The target is a DUF503 domain-containing protein from a candidate division WOR-3 bacterium: MTVNLLIIDCLCGNGHSLKDKRRFLNSLFAQLKKEFNISIVEIDYQDLWQRSKLAICFVNNSSENSFKTKNNLLKFLENYPNFTILDYHYQKLY

The starting binder is a nanobody, numbered sequentially along its chain: EVQLLESGGGLVQPGGSLRLSCAASGRTFIIDVIGWFRQAPGKGREFVATINWVFGRPYYGDSVKGRFTISRDNSKNTAYLQMNSLRAEDTAVYYCAAAENFNSGFPNYNHYDYWGQGTQVTVSS

Predicted complex (target, then binder):
């Protein structure tokens, strides 16, 4: 059993307000939860209109499957409209 | 553990081209980036290029932008460095490097966990 953390620093949306960013992130989170069994939350840059830091947590049954899920999450986000990955950090917590 | 093996170095005339290869083996599923550094005699390691292994986004050092191209073939676990318009100042030992995490530290050689033994590129003037 693995417990996994993926931290993503990103540009999100083309919004001109915090309300626009919240709408964008709510839509993104809903789509991610449809495709992946994850927990996700914004952890930094809450006061910026187009910048965010996201934390994603998930469990898996093997190290290799954990890396597959991490890579699939990253590919999903890389292809998501109006979302730009600036940095990310992956860590197995357990 | 990951092992990296460089190939494709050699002697070339100014203005010429060379293509370097870096084959990764072992637990390659842990790799997030593969890149190239170079070291000329009496100098430190200089960032050349890196590619995010997961989604293929390339990054280049200022001295090689427009002349060098990094690419990957995931089916062969191999990264390639196409070096065009070579100059005498490109003469160096070229090292392949890989890391388990991508972040904005990728130009810093201390970010990289795995290293090849290096391949010599010599541009005669």
């Amino acid at each position: 059993m693995t417990v996994n953390l993926l931290i993503i620093d990103c540009l999100c949306g083309n919004g001109h307000s915090l309300k626009d960013k919240r709408r964008f992130l709510n839509s993104l989170f809903a789509q991610l939860k449809k495709e992946f069994n994850i927990s996700i939350v914004e952890i930094d840059y809450q006061d910026l209109w187009q910048r965010s830091k996201l934390a994603i947590c998930f469990v898996n049954n093997s190290s290799e499957n954990s890396f597959k899920t991490k890579n699939n999450l990253l590919k999903f986000l890389e292809n998501y409209p109006n979302f730009t990955i600036l940095d990310y950090h992956y860590q197995k917590l357990y | 553990e990951v092992q990296l093996l460089e190939s494709g170095g050699g002697l070339v005339q100014p203005g010429g081209s060379l293509r370097l290869s870096c084959a990764a083996s072992g637990r390659t599923f842990i790799i997030d980036v593969i890149g190239w550094f170079r070291q000329a005699p009496g100098k430190g390691r200089e960032f050349v290029a890196t590619i995010n292994w997961v989604f293929g986004r390339p990054y280049y050092g200022d001295s090689v932008k427009g002349r060098f191209t990094i690419s990957r073939d995931n089916s062969k676990n191999t990264a390639y460095l196409q070096m065009n318009s070579l100059r005498a100042e490109d003469t160096a030992v070229y090292y392949c490097a890989a890391a388990e995490n991508f972040n904005s530290g990728f130009p810093n050689y201390n970010h990289y966990d795995y290293w090849g033994q290096g391949t010599q590129v010599t541009v005669s003037s």

All structures and changes in binding described here are predictions rather than measurements.

## Candidate 1: positions 55 and 102

The binder takes two mutations, F to L at position 55 in CDR2 and F to W at position 102 in CDR3. F55 rests against target E78 and Y88, and F102 against target D87 and Y88.

The candidate is a better predicted binder and becomes the parent, the design on which further mutations are made. L55 keeps both contacts and adds target I85. W102 stays against Y88 and hydrogen-bonds to D87, while binder S104 loses its backbone hydrogen bond to D87. Either mutation could be responsible for the gain.

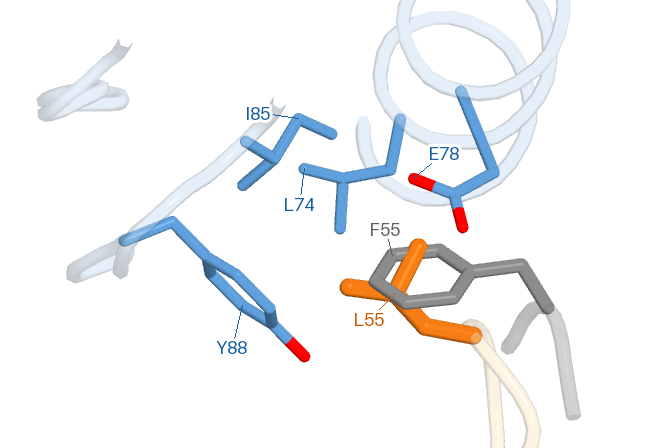
F to L at position 55, with the old side chain gray, the new one orange, and target L74, E78, I85 and Y88 blue. Only one of the repeated predictions is pictured each time, with dashes for its possible hydrogen bonds; the discussion ignores those that don't recur across predictions.

## Candidate 2: positions 30, 52 and 101

The mutations are I to V at position 30 in CDR1, N to R at position 52 in CDR2, and N to T at position 101 in CDR3. I30 touches target F67, N52 hydrogen-bonds to target Y88, and N101 grazes target Y90.

This combination scores far below the parent and is dropped. V30 still touches F67, and T101 brushes target H89 and Y90. R52 contacts Y88, bonds to its backbone and forms a salt bridge with target D87, but binder R57 loses its salt bridge to target E78. The new arginine may disturb its neighbor, though its effect is not isolated.

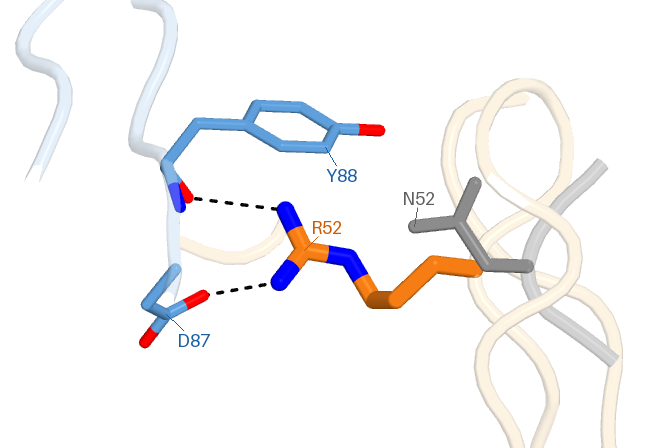
N to R at position 52, with target D87 and Y88.

## Candidate 3: positions 103 and 107

CDR3 receives N to S at position 103 and P to S at position 107. Neither residue has a steady target contact in the parent.

The pair is predicted to be tolerated, without a gain, so the parent stays. Neither serine engages the target consistently, which may explain the indifference, although binder L55 picks up target L74.

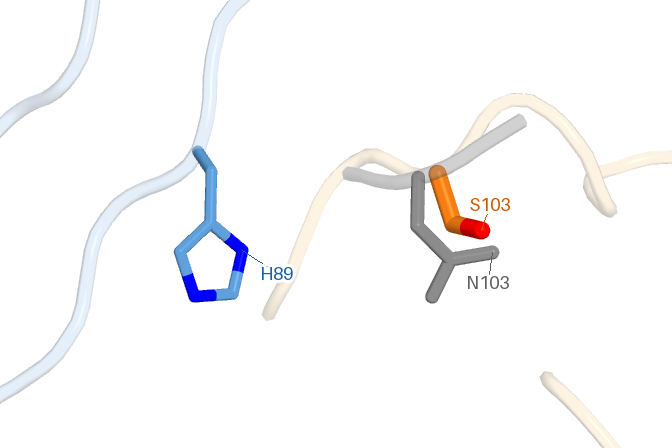
N to S at position 103, with target H89.

## Candidate 4: position 104

The single mutation is S to R at position 104, a CDR3 site with no lasting target contact in the parent.

Predicted binding is about the same, and the mutation is not kept. R104 only grazes target D87. The charges are complementary, but no salt bridge forms in this model.

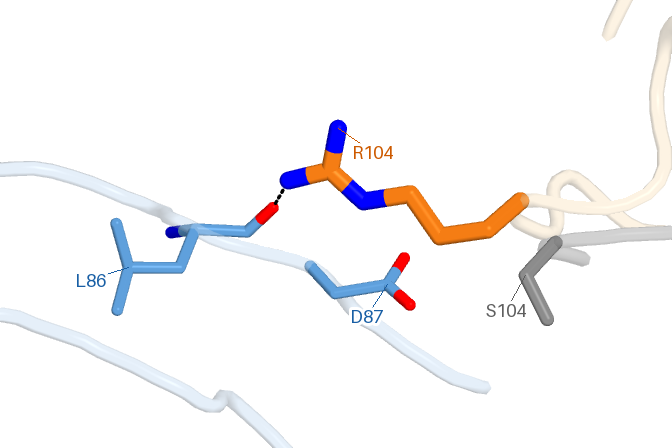
S to R at position 104, with target L86 and D87.

## Candidate 5: position 34

In CDR1, I to T at position 34 replaces a hydrophobic residue that makes no regular contact with the target.

The candidate scores level with the parent and is set aside. Binder L55 gains target L74, but T34 remains outside the interface, probably why the change matters little.

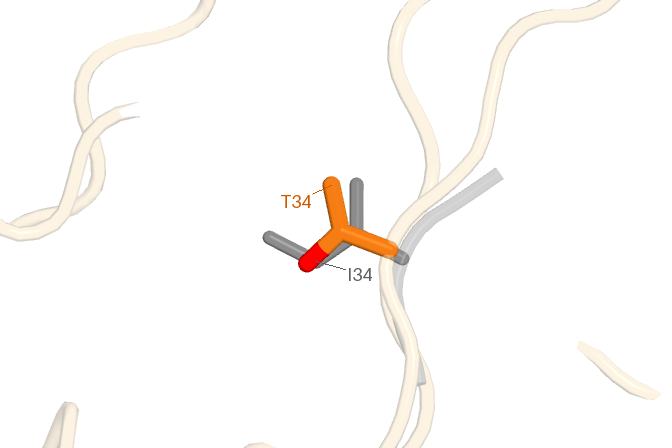
I to T at position 34, with no target residue near enough to show.

## Candidate 6: position 55

L to F at position 55 restores the original CDR2 residue. The leucine lies against target E78, I85 and Y88.

The reversal is predicted to impair binding, so leucine stays. F55 keeps those contacts and even adds target L74, so touching more residues does not guarantee a better design. Leucine may fit this surface more comfortably than a rigid ring. Because only position 55 changes, the comparison supports a contribution from L55 in candidate 1.

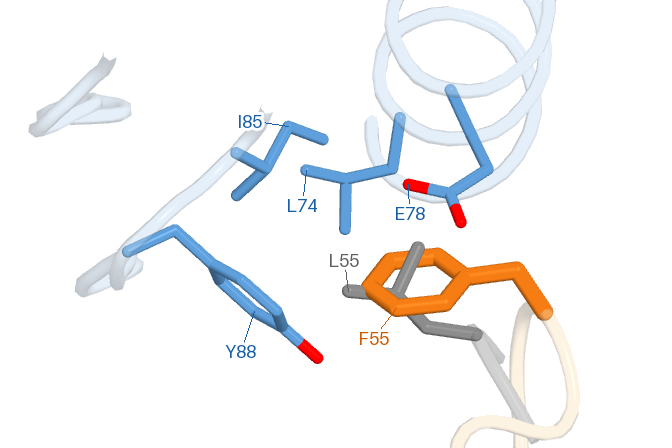
L to F at position 55, with target L74, E78, I85 and Y88.

## Candidate 7: positions 53 and 109

Two aromatic residues are replaced: W to D at position 53 in CDR2 and Y to T at position 109 in CDR3. Neither holds a steady target contact.

Superior by the score, this candidate becomes the parent. D53 and T109 also stay off the target, but contacts shift elsewhere. Binder N101 now touches and hydrogen-bonds to target H89, binder L55 trades target I85 for L74, and binder D32 loses its packing against target Y88. The loops may settle differently, although the contacts do not reveal which mutation matters.

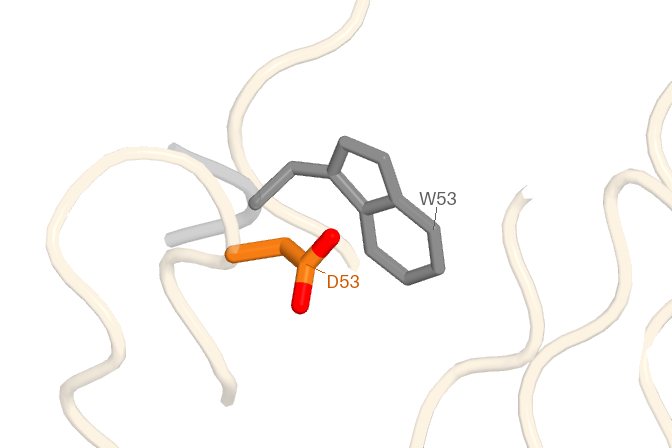
W to D at position 53, with no target residue close enough to draw.

## Candidate 8: positions 32 and 103

This candidate combines D to A at position 32 in CDR1 with N to S at position 103. D32 forms a salt bridge with target K70 and a hydrogen bond to target Y88. In this parent, N103 touches target D87.

The result is a far poorer predicted binder and is discarded. It cannot be placed reliably on the target, so its contacts are unknown. Since S103 is tolerated in candidate 3, suspicion falls on A32, whose methyl group can make neither of aspartate's polar interactions.

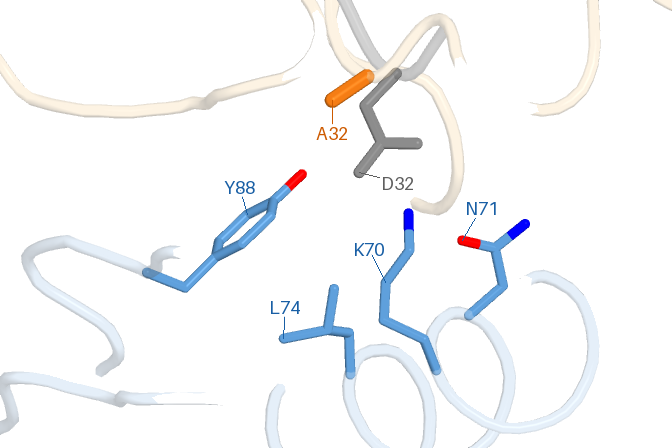
D to A at position 32, overlaid on the parent's pose, with target K70, N71, L74 and Y88.

## Candidate 9: positions 30, 32 and 102

Here the mutations are I to E at position 30, D to S at position 32 and W to F at position 102. I30 leans on target F67, and D32 links target K70 and Y88. W102 lies against Y88, with a hydrogen bond between their backbones.

The set is predicted to be severely damaging, and the parent stands. No dependable binding arrangement emerges. Losing the charge at position 32 is again a plausible cause, but putting glutamate beside a hydrophobic ring or shrinking residue 102 may also contribute.

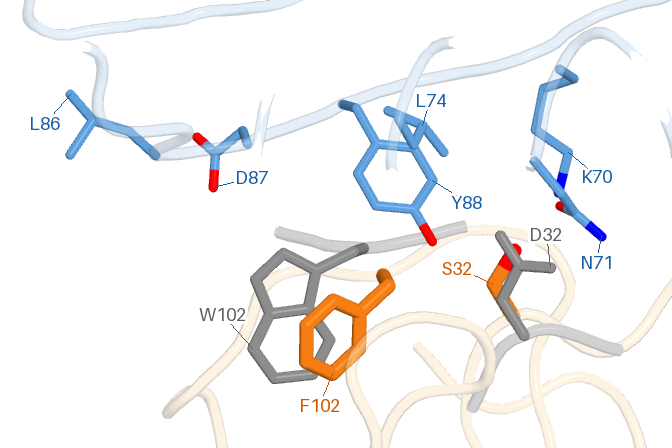
W to F at position 102 and D to S at position 32, overlaid on the parent's pose, with target residues including K70, D87 and Y88.

## Candidate 10: positions 55, 57 and 102

L to I at position 55 and R to Q at position 57, both in CDR2, accompany W to E at position 102. L55 touches target L74, E78 and Y88. R57 pairs with E78 and hydrogen-bonds to the backbone of target I85, while W102 sits against Y88.

The candidate scores far below the parent and is not kept. Its position on the target is uncertain. Glutamine cannot preserve the salt bridge, and E102 would bring negative charge near target D87, but these possible costs cannot be separated from the change at 55.

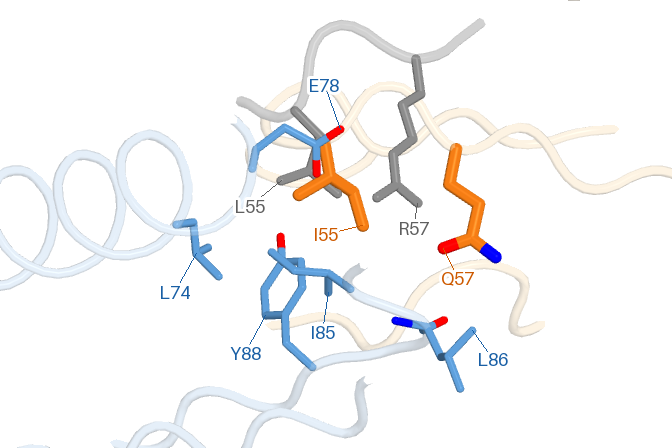
L to I at position 55 and R to Q at position 57, with target L74, E78, I85, L86 and Y88.

## Candidate 11: position 52

N to K at position 52 alters only the CDR2 residue that hydrogen-bonds to target Y88.

This is predicted to impair binding greatly, so asparagine stays. The modelled complex is too uncertain to give contacts. Together with candidate 2, the result suggests that a long, positive side chain suits this site poorly compared with a compact, neutral amide.

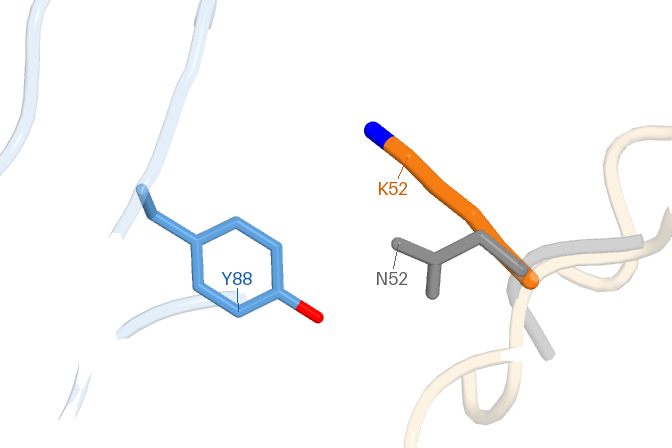
N to K at position 52, overlaid on the parent's pose, with target Y88.

## Candidate 12: positions 103, 104 and 107

CDR3 takes N to S at position 103, S to R at position 104 and P to S at position 107. N103 touches target D87, the backbone of S104 hydrogen-bonds to it, and P107 has no steady partner.

The combination is predicted to be advantageous and becomes the parent. S103 still touches D87, and S107 stays off the target. R104 keeps the backbone bond, lies along target L86 and D87, and forms salt bridges with target D9 and D87, despite approaching the positive target R51. Binder W102 gains a hydrogen bond to the L86 backbone, while binder D32 and L55 regain packing against target Y88 and I85, respectively.

The salt bridges are a likely source of the gain. Yet the same mutations are neutral in candidates 3 and 4, so R104 may need the serines, the changes from candidate 7, or both.

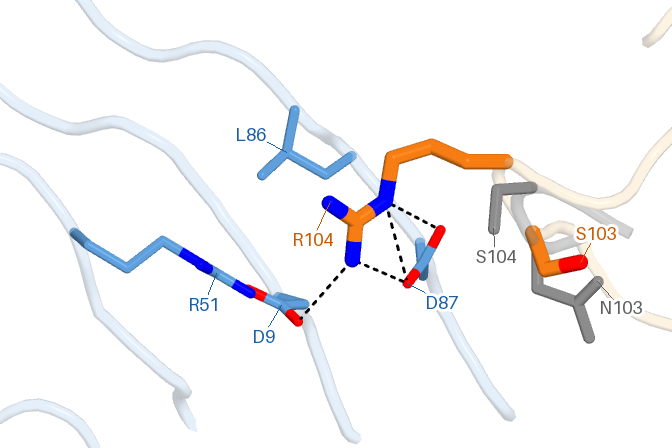
S to R at position 104 and N to S at position 103, with target D9, R51, L86 and D87.

## Candidate 13: positions 102 and 104

The mutations are W to T at position 102 and R to H at position 104. W102 covers target Y88 and bonds to the backbones of target L86 and Y88, while R104 bridges target D9 and D87.

The candidate is far inferior by the score and is dropped. No trustworthy placement is found. Threonine offers much less surface than tryptophan, and histidine is shorter than arginine and mostly uncharged, so both packing and charge pairing may suffer.

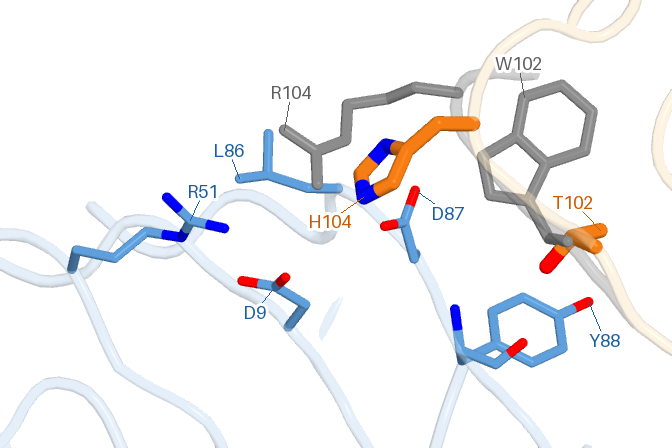
R to H at position 104 and W to T at position 102, overlaid on the parent's pose, with target D9, R51, L86, D87 and Y88.

## Candidate 14: position 58

P to I at position 58 changes a CDR2 residue with no consistent target contact.

The mutation is predicted to improve binding and is carried forward. I58 makes no steady contact either, and binder W102 loses its hydrogen bond to target L86, so the contacts do not explain the gain. Removing proline's backbone constraint might help the loop beside binder R57.

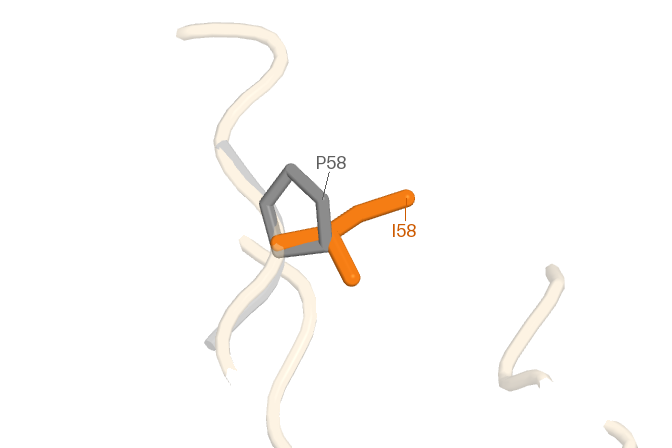
P to I at position 58, with no target residue near enough to appear.

## Candidate 15: positions 57 and 100

R to F at position 57 comes with E to D at position 100 in CDR3. R57 holds target E78 and the backbone of target I85, whereas E100 only brushes target K70 and Y88.

This is a much poorer predicted binder, and the parent remains. F57 touches E78 but makes neither the salt bridge nor the hydrogen bond, and D100 grazes Y88. Losing arginine's polar interactions is the likelier cause, consistent with candidate 10.

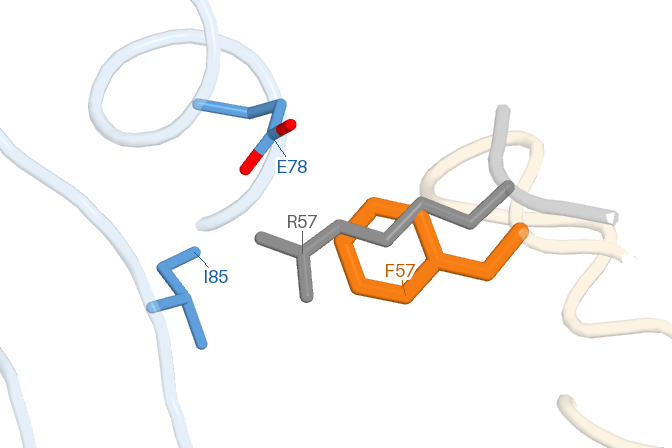
R to F at position 57, with target E78 and I85.

## Candidate 16: positions 101 and 103

CDR3 receives N to L at position 101 and S to L at position 103. N101 touches target H89 and hydrogen-bonds to it and to the backbone of target Y90. S103 skims target L86 and D87.

The pair scores far below the parent and is not adopted. L101 rests against target Y88 and H89 without the hydrogen bonds, L103 meets D87, and binder V54 loses target K75. Hydrophobic contact seems a poor substitute for polar bonding here, although neither leucine is tested alone.

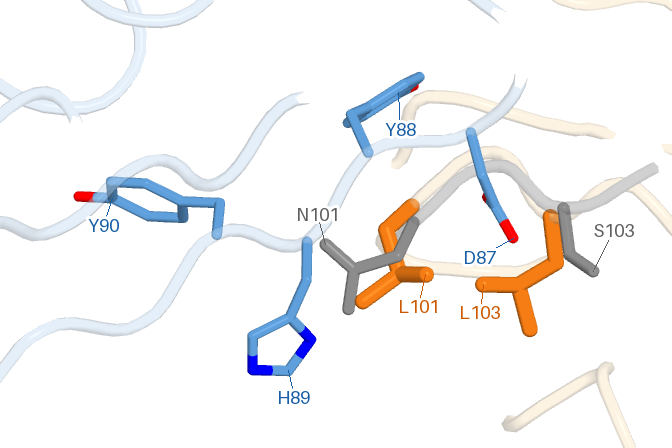
N to L at position 101 and S to L at position 103, with target D87, Y88, H89 and Y90.

## What the target favors

The best design is candidate 14, a far better predicted binder than the starting nanobody, with a confidently modelled interface: EVQLLESGGGLVQPGGSLRLSCAASGRTFIIDVIGWFRQAPGKGREFVATINDVLGRIYYGDSVKGRFTISRDNSKNTAYLQMNSLRAEDTAVYYCAAAENWSRGFSNTNHYDYWGQGTQVTVSS

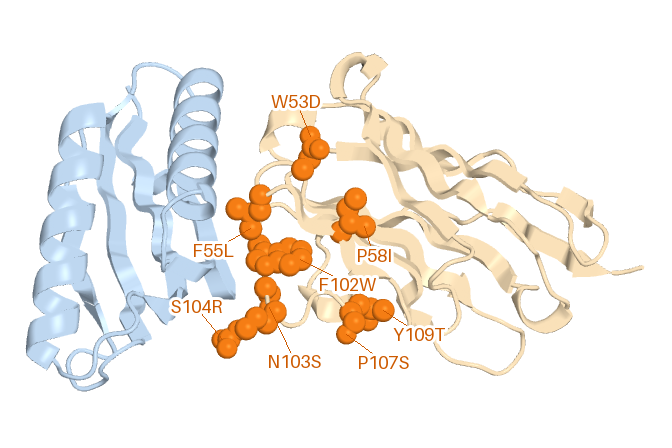
The final complex, with the target pale blue, the binder pale orange, and side chains that differ from the start as orange spheres.

The predictions favor a binder that spans a helix and the neighboring strand, centered on target Y88. Along the helix, hydrophobic binder residues supply packing: F29 and I30 meet target F67, while V54 and L55 meet target L74, with leucine preferred over phenylalanine at 55. An acidic binder D32 pairs with target K70, and a basic binder R57 with target E78.

Along the strand, the predictions favor small amides at binder positions 52 and 101 for hydrogen bonds to target Y88, H89 and Y90, and a large aromatic at 102 against Y88. Binder R104 reaches target D9 and D87 in a design that also carries D53, S103, S107 and T109. Binder I58 appears to help indirectly.

The predictions argue against a long, positive side chain at binder position 52. On the less direct evidence of combined mutations, they also discourage removing the charges at 32, 57 or 104, replacing W102 with a smaller polar residue, and putting leucines at 101 and 103.